User: The target is bacterial 3-dehydroquinate dehydratase, a shikimate pathway enzyme, and the binder is a 92-residue miniprotein.

Target: MSLTVTVLNGPNLNRLGKRQPDVYGSTTLVDVEDMIRREADELGVELQFFQSNHEGELIDAVHAAADAGHAVIINPGGFTHTSVALRDALAEIHDGAGFVEVHISNVHAREAFRHHSFLSPIALGVIAGLGTYGYVAALRYLATIAHPSA

Starting binder: SKETFDTIEEAIEFIKKFVKENNLASPFSDDSIFEMIRYLLSSVPDGTAVVVVFPSPDPDDNTAYLIVVRKKGDKIEVIIIKFKSDYLREYR

In silico complex, binder last:
Amino acid sequence: MSLTVTVLNGPNLNRLGKRQPDVYGSTTLVDVEDMIRREADELGVELQFFQSNHEGELIDAVHAAADAGHAVIINPGGFTHTSVALRDALAEIHDGAGFVEVHISNVHAREAFRHHSFLSPIALGVIAGLGTYGYVAALRYLATIAHPSA
Amino acid sequence: SKETFDTIEEAIEFIKKFVKENNLASPFSDDSIFEMIRYLLSSVPDGTAVVVVFPSPDPDDNTAYLIVVRKKGDKIEVIIIKFKSDYLREYR
């Protein structure tokens, strides 16, 4: 049976590639999707993608992933540091296939308010500061968990 | 490979040595990736991994290493997984 991963991107990630290229680079979210589809094809992993600037839509997408038994890769954007509601929704993923938290920048090296995550205490893994490659790292890690004997 | 260490600092030093001995590219221009690993690992509970990747610096080599670090009881576990990815060439 193949692994299915829902990839969720929170607020402002729809601006990736145009916003603060010194911090986030020039790669767009579409470029990220193309990149990780190629990695997923190599691994035999199915992907679904969703991005929203709206907390409720992300929560609904988390619930849909939970109902489907999908693992999750999430870049929660600023909701990382502010959203107990998103954290509580992700508890259902934690109880199931699990999720990996991704940040494009090194949040530890930035403003103090970015140092705390509501999500990381219940995540399978945390990835920060690897640029858009962090999504590949997350996918590879989830594949390792799904197929530990190889 | 899997290795275990008594302290976060010992695990960090092992990763530094592995990166140097294998001539791997850092995704950071300095040593701040190791400070990030230290901070995140200190901040998460046992079992939650901090995951990073180090690509080969050779533009014709699509090899990379996934490094998984987590607390497990009184120990720190480091798992290193070699893989191939054409995307890593774009970060060199």
């Amino acid at each position: 049976m193949s692994l299915t991963v829902t990839v969720l991107n929170g607020p402002n990630l729809n601006r990736l590639g145009k916003r603060q290229p010194d911090v986030y680079g020039s790669t767009t979210l579409v470029d990220v999707e193309d990149m990780i589809r190629r990695e997923a094809d190599e691994l035999g992993v199915e992907l679904q993608f969703f991005q929203s600037n709206h907390e409720g839509e992300l929560i609904d997408a988390v619930h849909a992933a939970a109902d489907a038994g999908h693992a999750v890769i999430i870049n929660p954007g600023g909701f990382t540091h502010t959203s107990v509601a998103l954290r509580d929704a992700l508890a259902e993923i934690h109880d199931g296939a699990g999720f990996v938290e991704v940040h494009i920048s090194n949040v530890h090296a930035r403003e103090a308010f970015r140092h705390h995550s509501f999500l990381s205490p219940i995540a399978l893994g945390v990835i920060a500061g690897l640029g858009t490659y962090g999504y590949v790292a997350a996918l590879r890690y989830l594949a390792t968990i799904a197929h530990p004997s190889a | 490979s899997k290795e275990t260490f008594d302290t976060i600092e010992e695990a960090i030093e092992f990763i530094k040595k592995f990166v140097k001995e294998n001539n791997l590219a850092s995704p950071f221009s300095d040593d701040s990736i190791f400070e990030m690993i230290r901070y995140l690992l200190s901040s998460v509970p046992d079992g939650t991994a901090v995951v990073v990747v180090f690509p080969s610096p050779d533009p014709d080599d699509n090899t990379a290493y996934l490094i998984v670090v987590r607390k497990k009881g009184d120990k720190i576990e480091v798992i290193i997984i070699k893989f191939k990815s054409d995307y890593l060439r774009e970060y060199r």

Where do they meet?

Advisor: The binder's second strand pairs with the target's strand around Val126. Its other strands cover the target helix bearing Tyr133, Arg140 and Tyr141, while its helices reach toward target Asn106 and Met35. These structures are computed, not measured, and every verdict on binding is a prediction from a modeled interface.

User: The starting binder is our reference. What happens with Phe28 to Leu and Tyr87 to Phe?

Advisor: The model finds it about as likely to bind, so the reference stays. Leu28 only grazes target Gly129, where Phe28 rests, while Phe87 keeps target Met35 and adds Arg38.

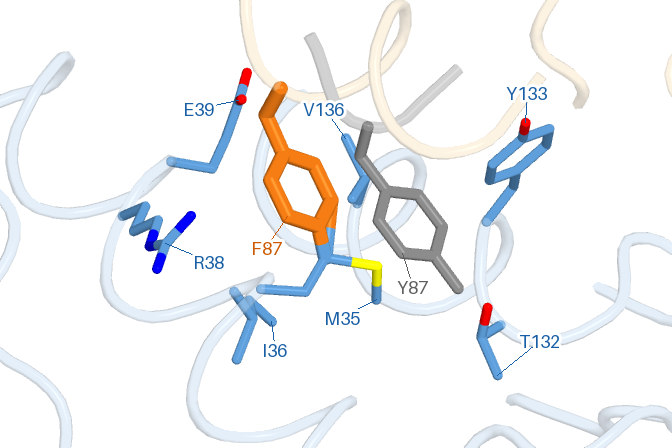
Tyr87 to Phe, with the old side chain gray, the new one orange, and target residues including Met35 and Arg38 blue. Each close-up shows one of several predicted models, with close polar atoms joined by dashes; the discussion ignores those that don't recur across predictions.

User: Val68 to His and Lys84 to Leu?

Advisor: Binding is much less likely, by the model, and both are dropped. The variant cannot be placed reliably. In the reference, Val68 lies against target Tyr141, which may suit a larger, polar histidine poorly. Lys84 bonds to target Arg140 through its backbone, which leucine shares.

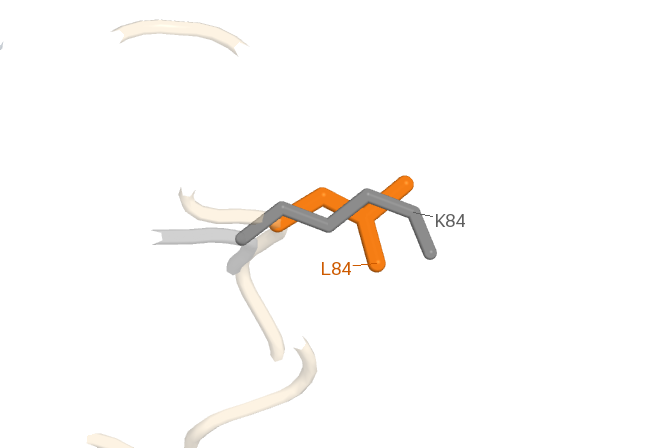
Lys84 to Leu, laid onto the earlier pose, with no target residue near enough to draw.

User: Phe28 to Tyr and Met36 to Lys?

Advisor: The model rates this far less likely to bind, so neither stays. Tyr28 adds hydrogen bonds to the target backbone at Leu130 and Gly131. However, Lys36 loses methionine's contact with target Ala128, and binder Val51 loses its backbone pairing with target Val126. Those losses may outweigh the new bonds.

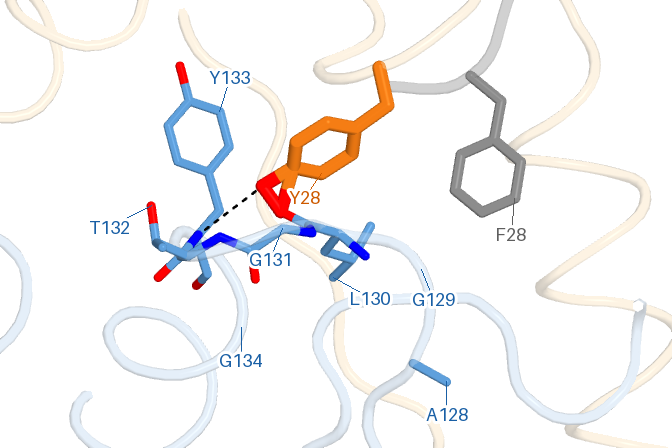
Phe28 to Tyr beside target Gly129, Leu130 and Gly131.

User: Met36 to Tyr, Lys84 to Tyr and Tyr87 to Asn?

Advisor: Predicted binding is essentially unchanged, and the reference stands. Tyr36 retains target Asn106 and Ala128, adding a hydrogen bond to the latter's backbone. Tyr84 keeps the backbone bond to target Arg140. Asn87 hydrogen-bonds to target Arg38, Glu39 and the Met35 backbone. Extra bonds evidently need not improve a design.

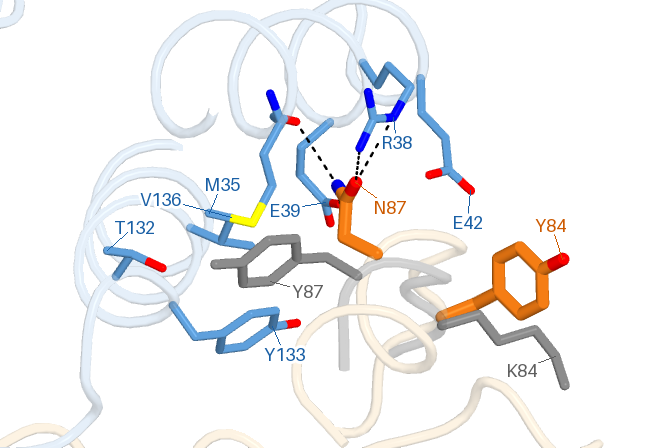
Tyr87 to Asn and Lys84 to Tyr, with target Met35, Arg38 and Glu39.

User: Phe28 to Ile and Pro45 to Phe?

Advisor: This is less likely to bind, by the model, and is set aside. The two positions still touch target Gly129 and Pro121 respectively, so contacts don't explain it. Losing proline might loosen the binder's loop.

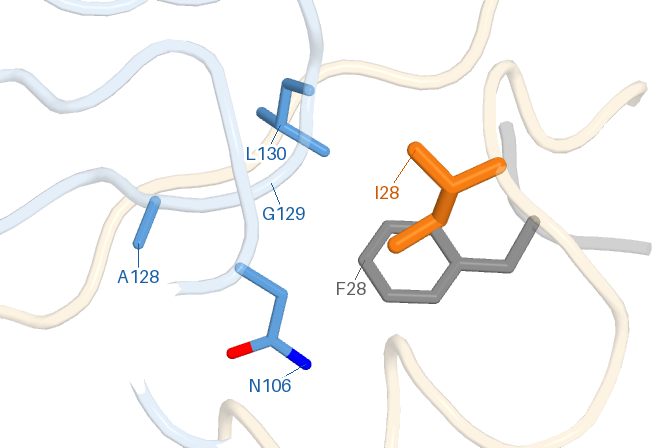
Phe28 to Ile near target Gly129 and Leu130.

User: Ile33 to Lys, Glu35 to Phe and Val44 to Ala?

Advisor: The predicted likelihood of binding falls sharply, and none is kept. No dependable pose emerges. The original residues touch the target little or not at all, so harm to the binder's own fold is one possibility.

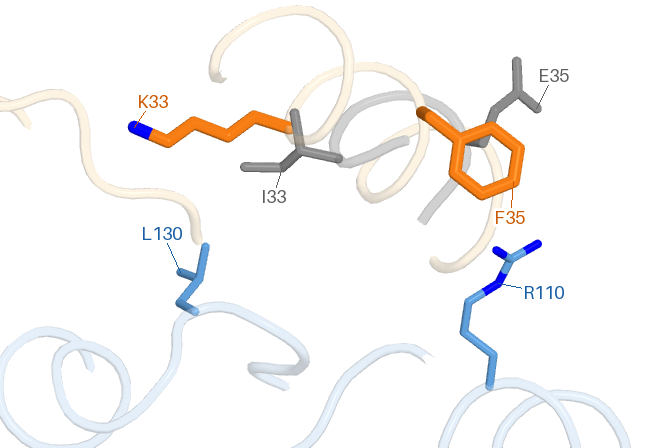
Glu35 to Phe and Ile33 to Lys, with target Arg110 and Leu130.

User: Phe28 to Gln and Val51 to Ile?

Advisor: By the model, this is more likely to bind, and it becomes the reference. Gln28 stays against target Gly129 and adds a hydrogen bond to its backbone. Ile51 preserves the pairing with target Val126, and its extra carbon may fill the space by Ile127 and Tyr141 better. Either edit could be responsible.

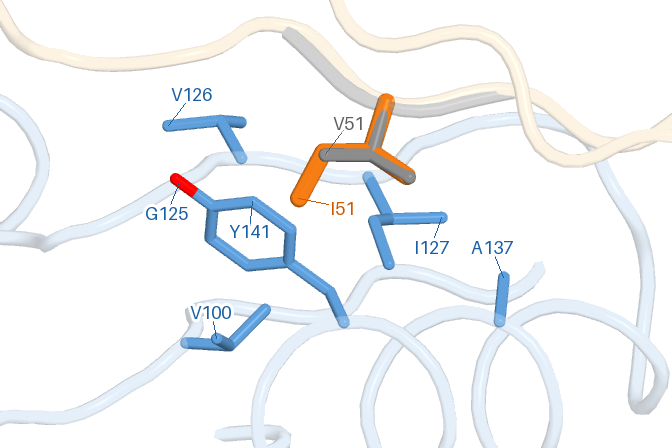
Val51 to Ile among target Val126, Ile127 and Tyr141.

User: Ala49 to Tyr, Ile81 to Gln and Phe83 to Glu?

Advisor: The model makes binding much less likely, with no trustworthy pose, and all are discarded. Ala49 pairs with target Leu124 and Val126, where tyrosine may be too bulky. Ile81 and Phe83 cover target Thr144 and Arg140, packing that polar replacements could spoil.

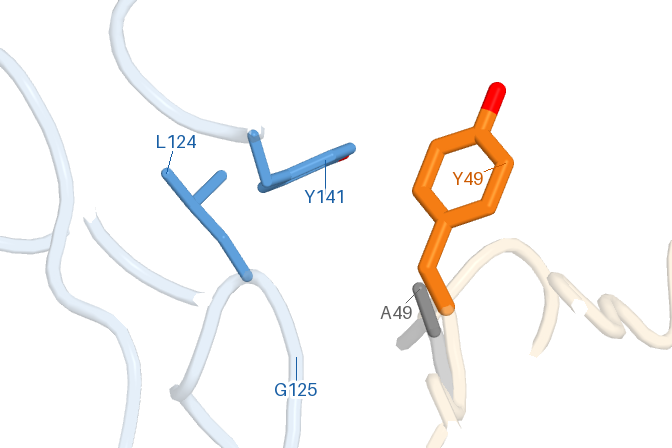
Ala49 to Tyr beside target Leu124, Gly125 and Tyr141.

User: Val44 to Ala and Ser85 to Asp?

Advisor: This pair is far less likely to bind, by the model, and is not adopted. Ser85 hydrogen-bonds to target Glu39, whereas Asp85 puts a negative charge beside it, plausibly causing repulsion despite a new bond to target Tyr133. Ala44 loses valine's faint contacts, and binder Tyr39 loses its bond to the target's His115 backbone.

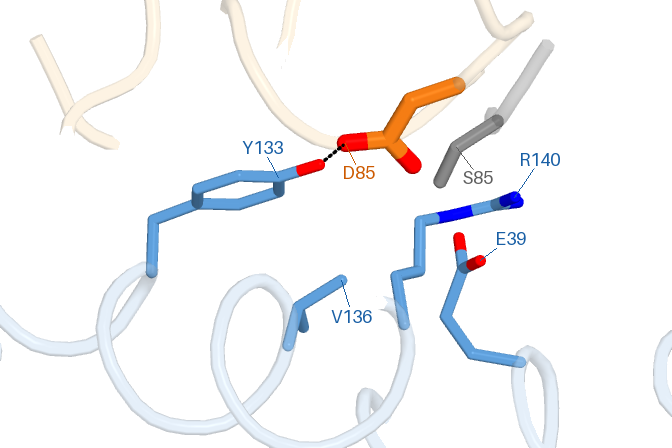
Ser85 to Asp near target Glu39 and Tyr133.

User: Thr48 to Met and Ser85 to Asp?

Advisor: Again the model finds binding far less likely, leaving the reference in place. Met48 trades threonine's hydrogen bond to the target's Ala123 backbone for contact with Gly125 and Val126. Asp85 again sits by target Glu39. Its presence in both trials suggests charge repulsion, though it is never tried alone.

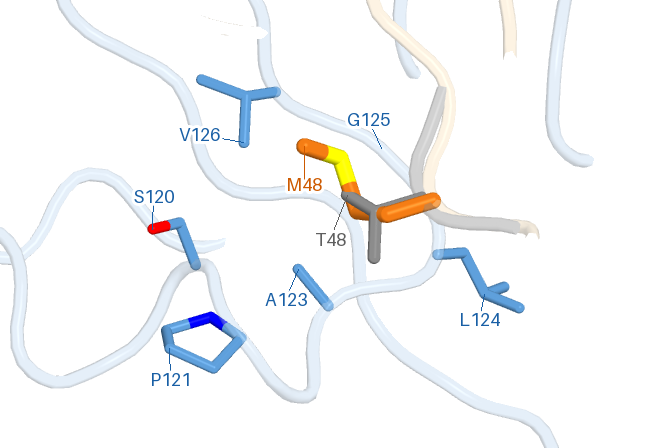
Thr48 to Met beside target Ala123, Gly125 and Val126.

User: Ser43 to Gln, Val53 to Ala and Tyr87 to Asn?

Advisor: The result is more likely to bind, by the model, and is the new reference. Gln43 brushes target Pro121, and position 53 shifts from target Ala137 to Tyr133. Asn87's amide, both donor and acceptor, adds hydrogen bonds to target Arg38, Glu39 and the Met35 backbone. Binder Glu90 also gains a salt bridge with target Arg38. Asn87 appeared earlier in a neutral trial, so the combination may matter.

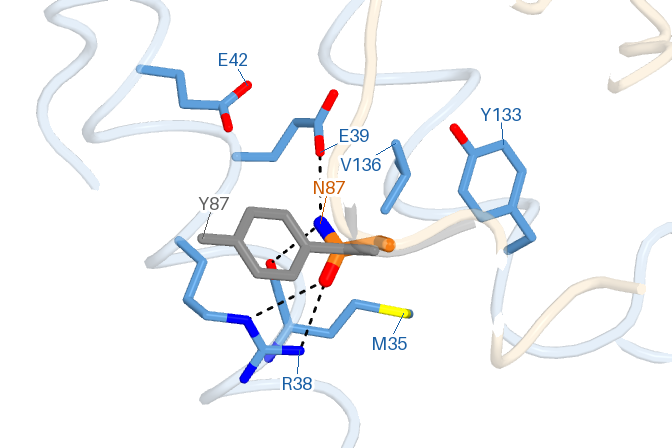
Tyr87 to Asn facing target Met35, Arg38 and Glu39.

User: Met36 to Asp and Ile81 to Asp?

Advisor: Binding becomes much less likely in the model, and neither carries forward. Asp36 leaves target Ala128 and hydrogen-bonds to Asn106, Val107 and His108, while Asp81 nearly loses target Thr144. Replacing hydrophobic packing with charges that must shed water may cost more than those bonds return.

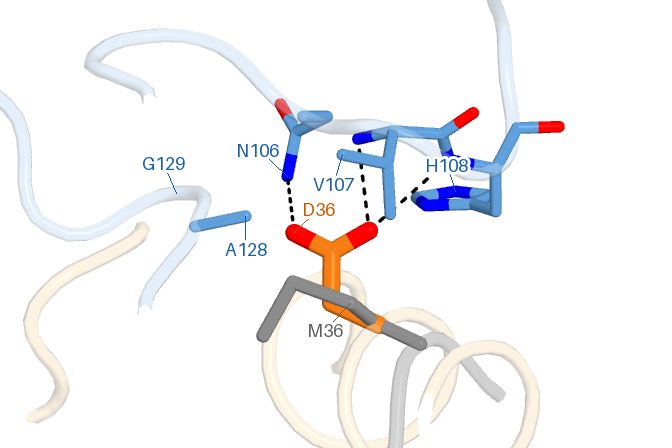
Met36 to Asp near target Asn106, His108 and Ala128.

User: Glu35 to Gly and Leu88 to Met?

Advisor: The model judges it more likely to bind, making it the reference. Gly35 gives up only a faint contact with target His108. Position 88 moves from target Tyr133 to Val136, and binder Glu90 now rests against that tyrosine, bonding to it through its own backbone. Flexible methionine may let this helix settle better, though its effect isn't isolated.

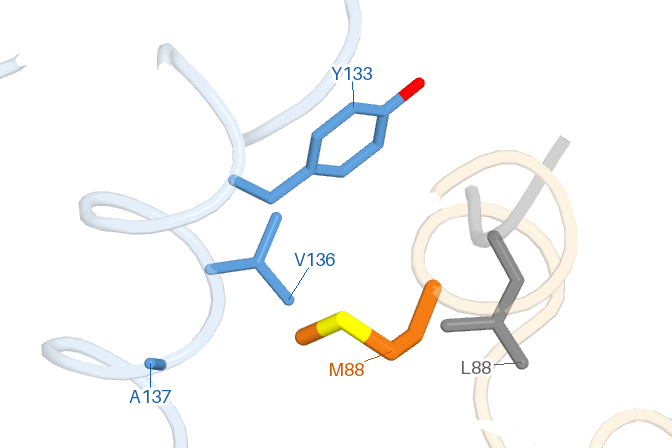
Leu88 to Met beside target Tyr133 and Val136.

User: Tyr39 to Lys, Ala53 to Gly and Tyr91 to Trp?

Advisor: This is less likely to bind, by the model, so the reference holds. Lys39 keeps target His108 but loses tyrosine's packing and hydrogen bond at His115, a plausible cause even though binder Gln43 picks up a bond there. Gly53 still skims target Leu130, and Trp91 keeps Leu130 and Tyr133.

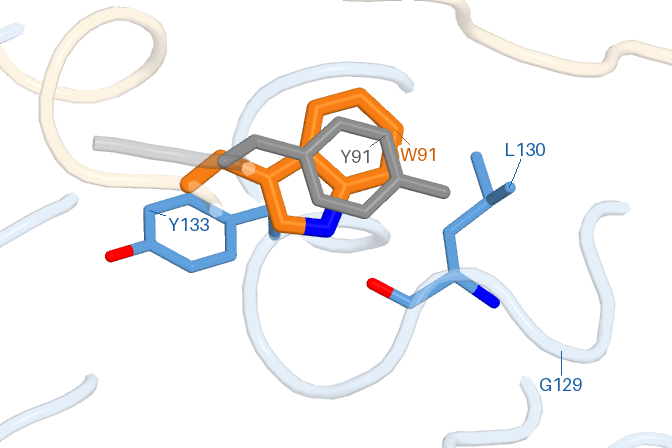
Tyr91 to Trp by target Leu130 and Tyr133.

User: Ile51 to Val and Glu90 to Trp?

Advisor: The model calls binding less likely, and both are dropped. Val51 keeps the same partners with a smaller side chain. Trp90 still touches target Tyr133 but loses the backbone bond to it, and binder Asn87 loses its bond to target Met35. Looser packing or a displaced helix could explain it.

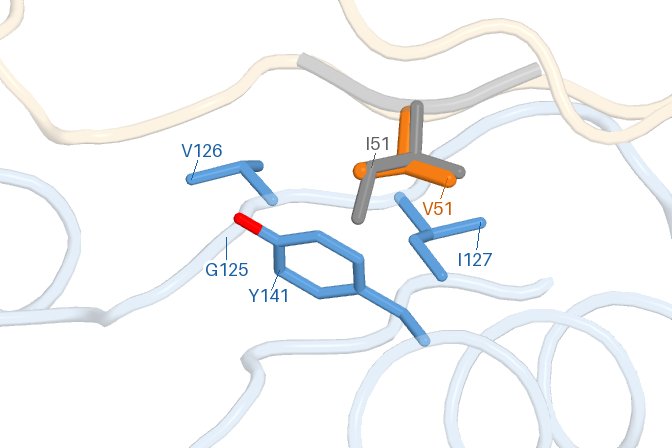
Ile51 to Val among target Val126, Ile127 and Tyr141.

User: Which design is best overall?

Advisor: The reference carrying Gln28, Gly35, Gln43, Ile51, Ala53, Asn87 and Met88. By the model, it is far more likely to bind than the start, and its interface is confidently predicted.

Final binder: SKETFDTIEEAIEFIKKFVKENNLASPQSDDSIFGMIRYLLSQVPDGTAVIVAFPSPDPDDNTAYLIVVRKKGDKIEVIIIKFKSDNMREYR

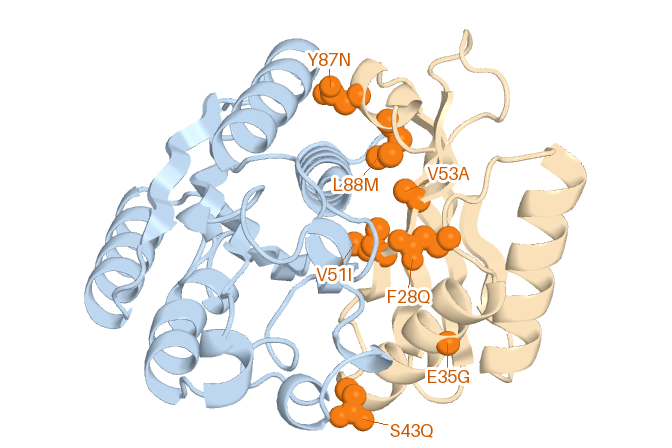
The final complex, target pale blue and binder pale orange, with side chains that differ from the start as orange spheres.

User: What does this target want from a binder?

Advisor: With the caution that edits always came in groups, the predictions favor backbone pairing with target Leu124 and Val126, through a small binder residue at 49 and isoleucine at 51. They favor hydrophobic side chains at binder 66, 68, 81 and 83 over the target's Arg140 and Tyr141 helix, with Met88 against target Val136 and an aromatic at 91 against Tyr133.

Around that core, they favor a large uncharged residue at binder 36, Tyr39 against the target's histidines, and neutral hydrogen-bonders: binder Gln28 for target Gly129, Thr48 for Ala123, and Ser85 and Asn87 for Glu39. The changes they disfavor include bulk at binder 49, charges at binder 36, 81 or 83, and an acidic residue beside target Glu39.